# Mutating a nanobody against a TlpA family protein disulfide reductase

The target is a TlpA family protein disulfide reductase from Sphingobacteriaceae.

Target sequence: MELSAQNLHSYKLITTKNDTLSRANLEEKIVLLNFWFIGCYPCMKEIPELNKIALSYKDRIMFIAISKDNSKEQINYFIKKFPFLFTQVLPNEELSKSLEITLYPTNILFNKDGKVVFKAEGYTENNLDSLKREIEKLIK

Starting nanobody, numbered sequentially along its chain: EVQLVESGGGVVQPGGSLRLSCVASRIVSISGAMAWYRQTPGNQRDWLATILRNGMTLYADSVKGRFTVSRDNAKNTVYLQMNSLRPEDTALYYCRDDENSYWGQGTLVTVSS

Here is the predicted structure of the unmutated complex.
Amino acid sequence: MELSAQNLHSYKLITTKNDTLSRANLEEKIVLLNFWFIGCYPCMKEIPELNKIALSYKDRIMFIAISKDNSKEQINYFIKKFPFLFTQVLPNEELSKSLEITLYPTNILFNKDGKVVFKAEGYTENNLDSLKREIEKLIK
Amino acid sequence: EVQLVESGGGVVQPGGSLRLSCVASRIVSISGAMAWYRQTPGNQRDWLATILRNGMTLYADSVKGRFTVSRDNAKNTVYLQMNSLRPEDTALYYCRDDENSYWGQGTLVTVSS
Repeated sequence: MELSAQNLHSYKLITTKNDTLSRANLEEKIVLLNFWFIGCYPCMKEIPELNKIALSYKDRIMFIAISKDNSKEQINYFIKKFPFLFTQVLPNEELSKSLEITLYPTNILFNKDGKVVFKAEGYTENNLDSLKREIEKLIK
Repeated sequence: EVQLVESGGGVVQPGGSLRLSCVASRIVSISGAMAWYRQTPGNQRDWLATILRNGMTLYADSVKGRFTVSRDNAKNTVYLQMNSLRPEDTALYYCRDDENSYWGQGTLVTVSS
């Protein structure tokens, strides 16, 4: 398997604000991708903890949430009622398939080269603790 | 298997009201994310409203203030109360289990004088 097929920098991500995130935006950054959808109960339970992580590592990590299948309109109304501090990205089927996303939530941590260094499926306290530990390894 | 059955559609004059129902036809409770959509011929289905297990509701701008989504978990039913109906609300209305991606068959609403 070529590492380039799983390299984040090769993808074009469209935000809910209609901005594009591509190689120029993503290179040389540590990125956390969160895969979720509106009504995913474990996703919603973890979001407050993810917000705390986003605040703790502000300016050190790029935090991106990618919806499974929600529209921009649905996401925008959800965020107004339920704060989610990650950058909101519209569904990207090609990326989801490449990363083999089958469970929600899934959190994937990418290093500055755009390569996967950690993947956690499902909401557990252990998964969040492991995520924090992996983040610390990368920012040293 | 979960089947969703919509009802309550019909013909109504502009300014009128209708209440749509969506019932799960199996013993399985309606999921934590239920939504209403509508479709006119030649167009994609438009999202209208969502109701979550905790009672949180979301509305599209086109129906906010006129439509109300609610749920009765004991009856395995989701409702869409539609007030101040307009000719442009004429459509086939679908209930969807957004958590599990199941669609109902739809119920037709026609708003005409």

All structures and binding changes here are computed predictions, unconfirmed by measurement.

## Trial 1: Ala33→Arg

The binder's Ala33, in CDR1, only grazes target loop residues Ile38 and Gly39. Is the Ala33→Arg variant a poorer binder than the starting nanobody?

Prediction: No, a roughly equivalent binder.

Arg33 hydrogen-bonds to the target's Ile38 backbone and forms a salt bridge with its Asp69. However, binder Arg96 loses its own bridge to that aspartate, and binder Met56 and Thr57 release target Lys81. Gains and losses probably cancel. The starting nanobody remains the working design.

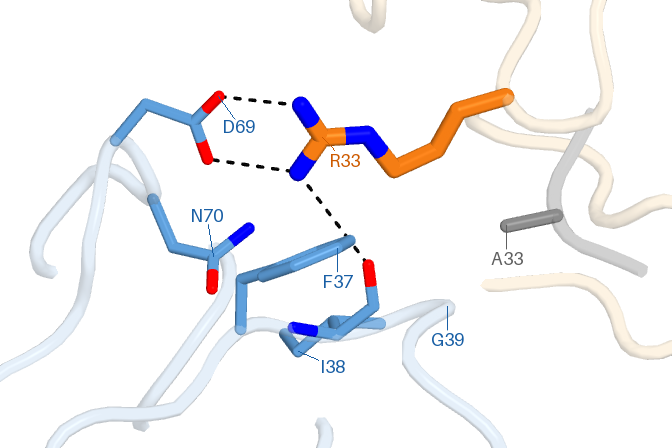
Ala33→Arg near target Ile38, Gly39 and Asp69, with the old side chain gray, the new one orange and target residues blue. Here and below, any dashes link polar atoms that lie close in one sampled model; the description keeps to bonds found in a majority of the models.

## Trial 2: Asn54→Asp/Leu58→Ile/Asp98→Gly/Glu99→Met

In the binder's CDR2, Asn54 brushes target Met44, and Leu58 rests against target Ile38, Tyr77 and Phe78. In CDR3, Asp98 skims target Phe37 and Gln74, while Glu99 leans on that phenylalanine. True or false: this variant binds less tightly than the working design.

Prediction: True, it binds far less tightly.

No reliable complex emerges, so contacts cannot single out a responsible mutation. None is kept.

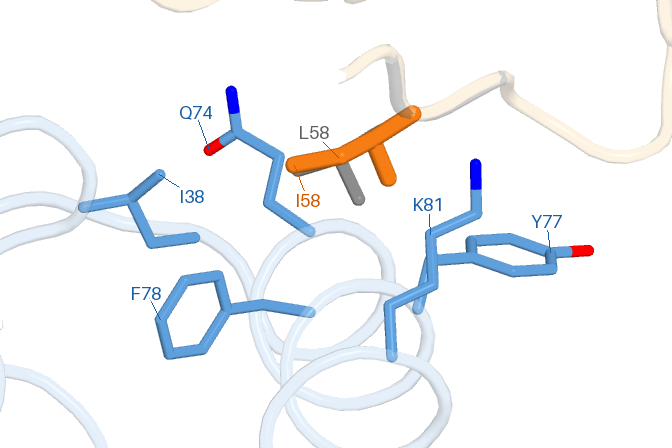
Leu58→Ile beside target Ile38, Tyr77 and Phe78.

## Trial 3: Met56→Tyr/Leu58→Arg/Tyr59→Trp/Glu99→Ile

In CDR2, Met56 lies against target Phe78, Lys81 and Phe82, Leu58 meets target Ile38, Tyr77 and Phe78, and Tyr59 just reaches target Tyr77. CDR3's Glu99 contacts target Phe37. Would these mutations leave the nanobody binding any differently?

Prediction: Yes, much more weakly.

The variant cannot be placed with confidence and is dropped. A charged arginine may suit the hydrophobic patch poorly, but its effect is not isolated.

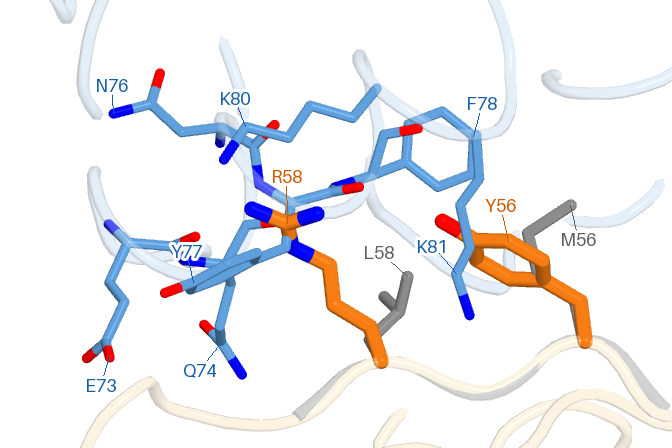
Met56→Tyr/Leu58→Arg with target Tyr77, Phe78 and Lys81.

## Trial 4: Thr50→Gln/Thr57→Tyr/Arg96→Glu/Asp98→Leu

CDR2's Thr50 lightly touches target Gln74, and its Thr57 makes a backbone hydrogen bond to target Lys81. In CDR3, Arg96 forms a salt bridge with target Asp69, and Asp98 grazes target Phe37 and Gln74. Do these mutations weaken binding?

Prediction: Yes, severely.

There is no dependable structure to inspect. Reversing the charge facing target Asp69 could cause repulsion, though the other mutations may also contribute. The working design stands.

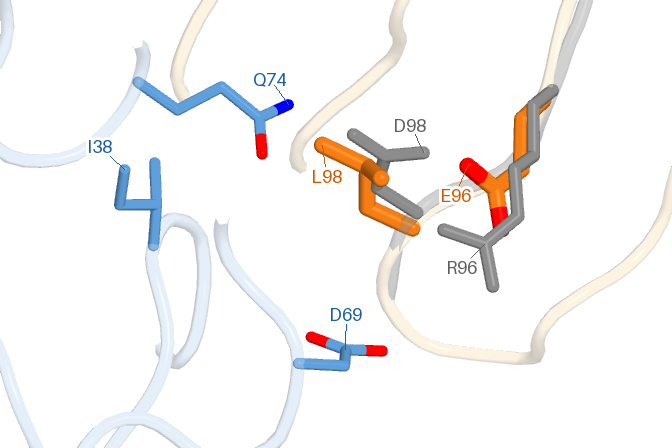
Arg96→Glu/Asp98→Leu near target Ile38, Asp69 and Gln74.

## Trial 5: Leu52→Phe

CDR2's Leu52 sits against Met44, on a target helix. How does Leu52→Phe affect the thermodynamic favourability of binding?

Prediction: It goes down sharply.

The bound arrangement is uncertain. Both side chains are hydrophobic, so shape is the likelier problem: a larger, rigid ring may not fit where leucine does. Leu52 stays.

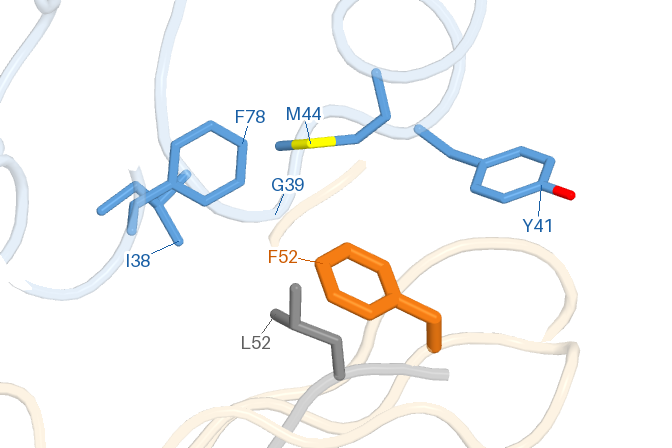
Leu52→Phe among target Tyr41, Met44 and Phe78.

## Trial 6: Met56→Leu/Leu58→Ile/Tyr59→Leu/Arg96→Asn

CDR2's Met56 and Leu58 together cover target Ile38, Tyr77, Phe78, Lys81 and Phe82, with binder Tyr59 at the fringe. CDR3's Arg96 pairs with target Asp69. What are these mutations likely to do to binding?

Prediction: Likely diminish it greatly.

No convincing complex is found. Reshaping the hydrophobic surface and removing a positive charge are both plausible costs, which this trial cannot separate. The set is discarded.

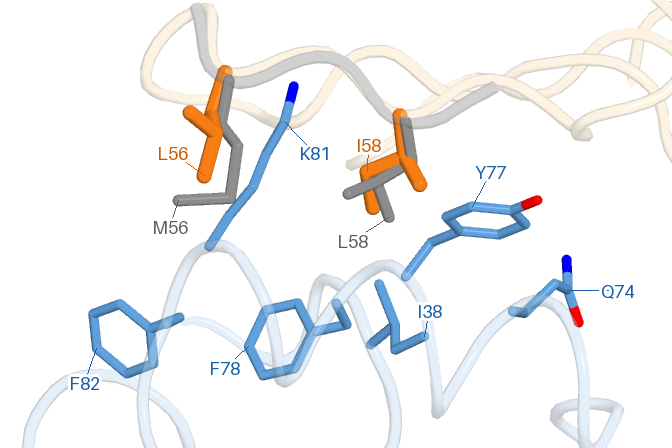
Met56→Leu/Leu58→Ile beside target Tyr77, Phe78, Lys81 and Phe82.

## Trial 7: Ser101→Lys

CDR3's Ser101 scarcely reaches target loop residues Lys68 and Asp69. Is the Ser101→Lys variant a poorer binder than the working design?

Prediction: No, it is a better binder.

Lys101 lies against target Phe37 and forms a salt bridge with target Asp69. Lysine probably suits this spot because its hydrocarbon stem can cover the ring while its charged tip reaches the acid. Binder Leu52, Arg53 and Leu58 also gain contact with target Phe78, Tyr41 and Lys81, respectively. Lys101 joins the working design.

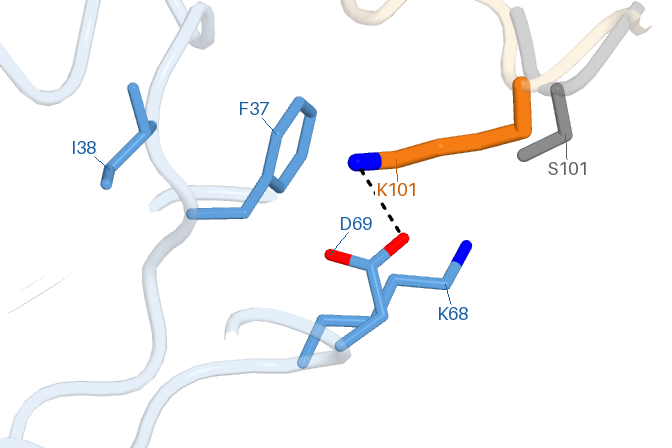
Ser101→Lys with target Phe37, Lys68 and Asp69.

## Trial 8: Glu99→Gln

In the updated working design, CDR3's Glu99 rests on target Gly39. True or false: the Glu99→Gln variant binds less tightly.

Prediction: True, it binds less tightly.

Gln99 only skims the target from Phe37 to Tyr41, and binder Leu52 loses contact with target Met44. Glutamine is similar in size but neutral, so glutamate's charge may help position the loop. Glu99 is retained.

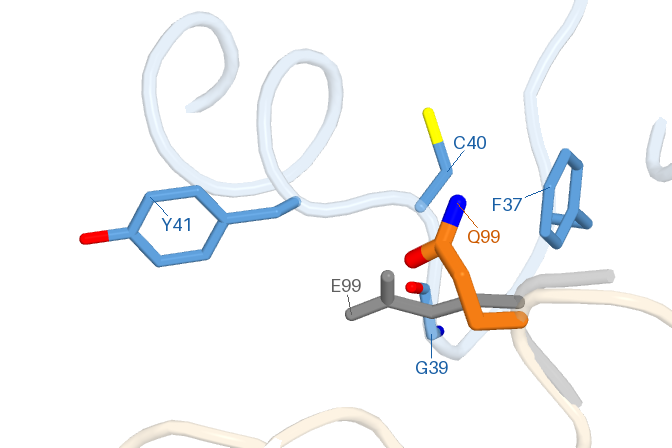
Glu99→Gln near target Phe37, Gly39, Cys40 and Tyr41.

## Trial 9: Leu52→Ser

CDR2's Leu52 now touches both Met44 and Phe78 of the target. Would Leu52→Ser leave the nanobody binding any differently?

Prediction: Yes, far more weakly.

No trustworthy placement results, but a small polar serine would presumably leave these hydrophobic residues poorly covered. Together with the phenylalanine result, this suggests that both size and hydrophobicity matter here. Leucine remains.

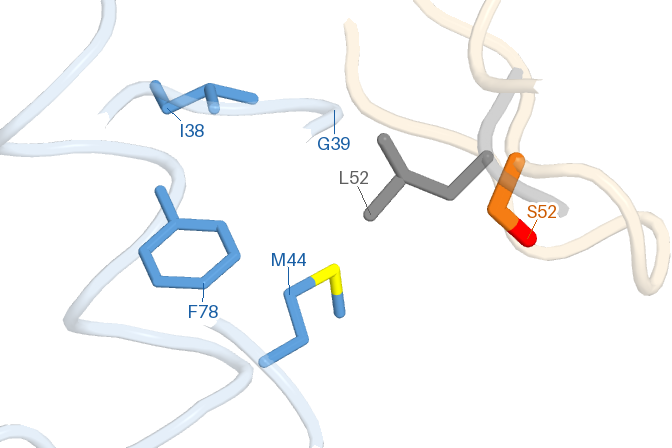
Leu52→Ser beside target Met44 and Phe78.

## Trial 10: Asp98→Tyr

CDR3's Asp98 makes only glancing contact with target Phe37 and Ile38. Does Asp98→Tyr weaken binding?

Prediction: Yes, by a wide margin.

The new contacts cannot be reliably modelled. A bulky ring may crowd the target loop, or CDR3 may need an acidic residue to hold its shape. The mutation is set aside.

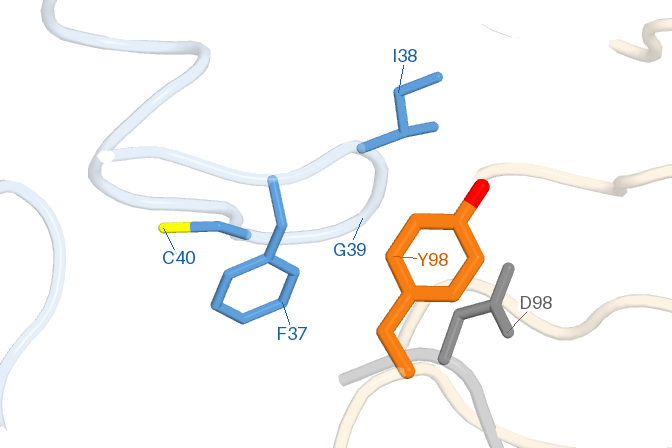
Asp98→Tyr alongside target Phe37, Ile38, Gly39 and Cys40.

## Trial 11: Arg96→Lys

CDR3's Arg96 holds a salt bridge with target Asp69. How does Arg96→Lys affect the thermodynamic favourability of binding?

Prediction: It goes up.

Lys96 keeps the positive charge but hardly reaches target Asp69. Binder Met56 and Glu99 lose their packing against target Phe78 and Gly39, respectively. Binder Asp61 loses a hydrogen bond to target Tyr77 and approaches the target's like-charged Glu73. These contacts do not explain the improvement. Lys96 is carried forward.

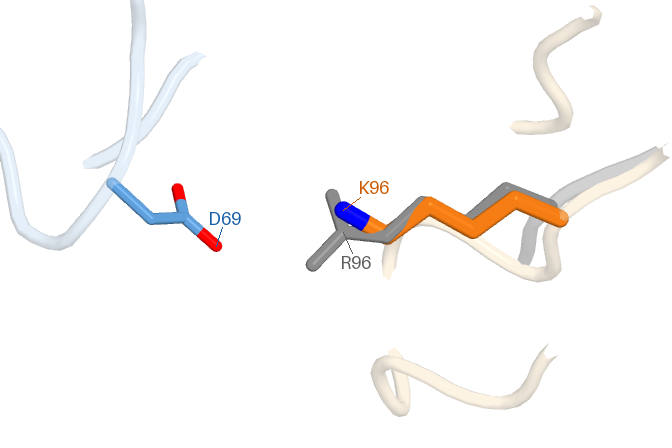
Arg96→Lys with target Asp69.

## Trial 12: Leu58→Met

CDR2's Leu58 currently rests on the target's helical Tyr77 and Phe78. What is Leu58→Met likely to do to binding?

Prediction: Likely enhance it.

Met58 keeps those partners and adds target Ile38 and Gln74, while binder Met56 regains target Phe78. The longer, unbranched side chain probably fits more closely between the target's loop and helix. Met58 enters the working design.

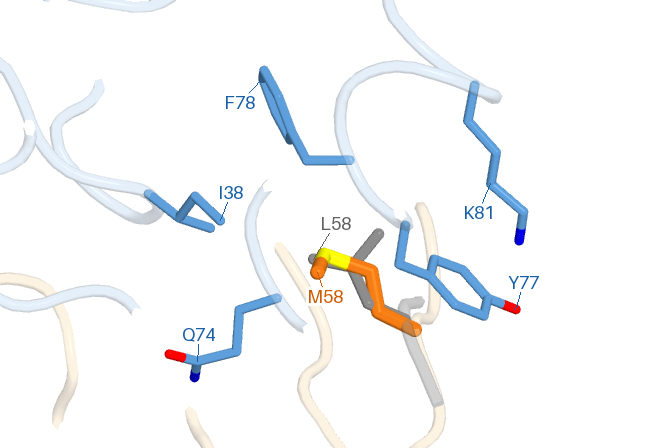
Leu58→Met among target Ile38, Gln74, Tyr77 and Phe78.

## Trial 13: Ile30→Val/Met56→Phe/Asp98→Glu/Asn100→His

CDR1's Ile30 and CDR3's Asn100 have no lasting target contact. CDR2's Met56 meets target Phe78 and Lys81, and CDR3's Asp98 brushes target Phe37, Ile38 and Gly39. Is this variant a poorer binder than the working design?

Prediction: No, it is a better binder.

Phe56 settles against target Tyr77, Lys81 and Phe82, and binder Lys101 adds contact with target Lys68. Glu98 sits near the target's like-charged Asp69, while Val30 and His100 find no steady partner. Aromatic packing may help, but no single mutation can be credited. All four are kept.

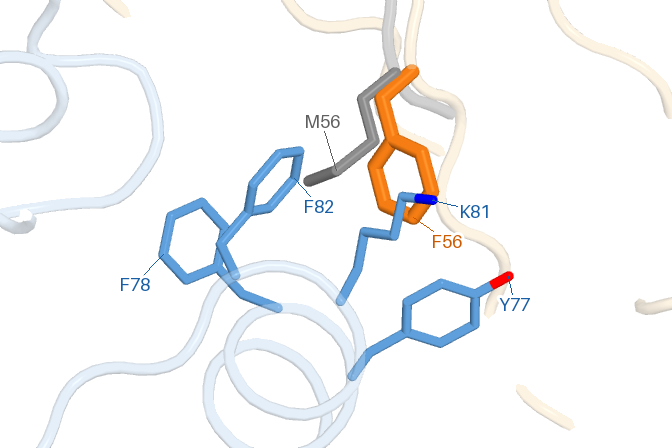
Met56→Phe beside target Tyr77, Phe78, Lys81 and Phe82.

## Trial 14: Phe56→Tyr/Thr57→Gln/Met58→Gly/Lys101→His

CDR2's Phe56 and Met58 span target Ile38, Gln74, Tyr77, Phe78, Lys81 and Phe82, while binder Thr57 grazes the tyrosine. CDR3's Lys101 touches target Phe37 and Lys68 and bridges to target Asp69. True or false: this variant binds less tightly than the working design.

Prediction: True, much less tightly.

The modelling yields no credible complex. Glycine removes a packing side chain, and mostly neutral histidine is a poor salt-bridge partner, so either could contribute. The working design is unchanged.

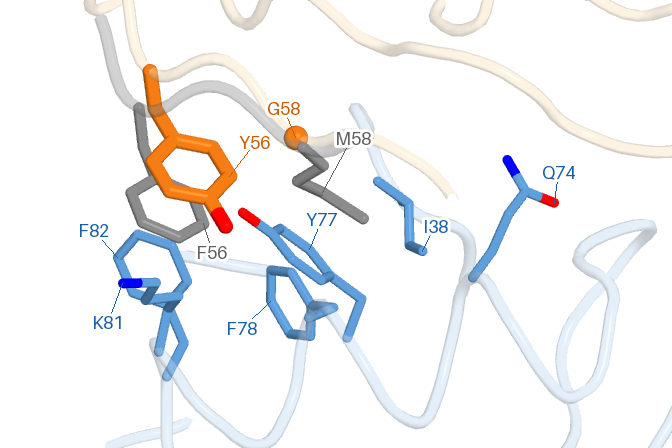
Phe56→Tyr/Met58→Gly near target Ile38, Tyr77, Phe78 and Phe82.

## Trial 15: Met58→Leu

CDR2's Met58 contacts target Ile38, Gln74, Tyr77 and Phe78. Would Met58→Leu, which restores the starting residue, leave the nanobody binding any differently?

Prediction: Yes, far more weakly.

Leu58 packs only against target Phe78 and Lys81. Binder Phe56 loses target Tyr77 and Lys81, and binder Lys101 loses target Lys68. Binder Trp47 gains packing with target Tyr77, and binder Thr57 and Asp61 gain backbone hydrogen bonds to target Lys81 and Tyr77, respectively, apparently without compensating. Methionine may help seat its neighbours as well as itself, and it stays.

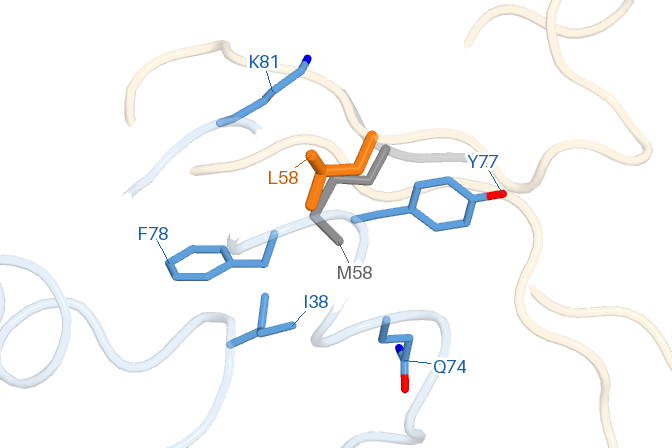
Met58→Leu with target Ile38, Gln74, Tyr77, Phe78 and Lys81.

## The final design

The best design comes from trial 13 and carries Ile30→Val/Met56→Phe/Leu58→Met/Arg96→Lys/Asp98→Glu/Asn100→His/Ser101→Lys. It is predicted to bind far better than the starting nanobody.

Final sequence: EVQLVESGGGVVQPGGSLRLSCVASRIVSVSGAMAWYRQTPGNQRDWLATILRNGFTMYADSVKGRFTVSRDNAKNTVYLQMNSLRPEDTALYYCKDEEHKYWGQGTLVTVSS

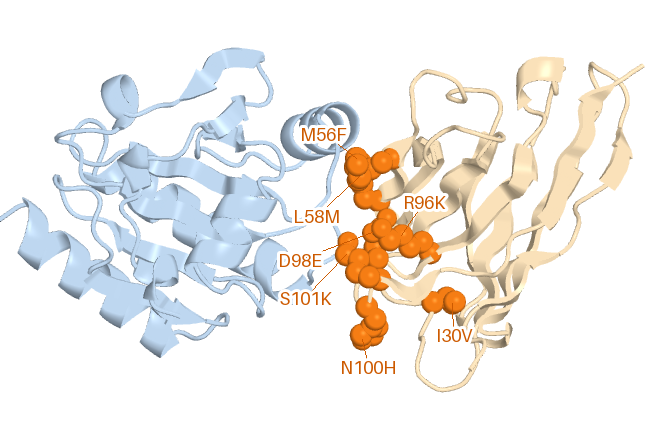
The final complex, with the target pale blue, the binder pale orange and side chains that differ from the start as orange spheres.

## What this target wants from a binder

The predictions favor hydrophobic CDR2 side chains over target Ile38, Tyr77, Phe78 and Phe82: medium-sized leucine at binder position 52 and flexible methionine at 58. Phenylalanine fits at 56, though it is never tested alone. The binder's framework supports this patch, with Tyr37 hydrogen-bonding to target Gln74 and Trp47 lying against target Glu73 and Gln74.

Near target Asp69, they favor lysines at binder positions 96 and 101. An extra arginine at 33 brings no predicted gain in the starting design.

They disfavor phenylalanine or serine at binder position 52, a return to leucine at 58, tyrosine at 98 and glutamine in place of Glu99. Every combination that removes the positive charge at 96 or 101 is also predicted to bind far worse, although accompanying mutations may be responsible.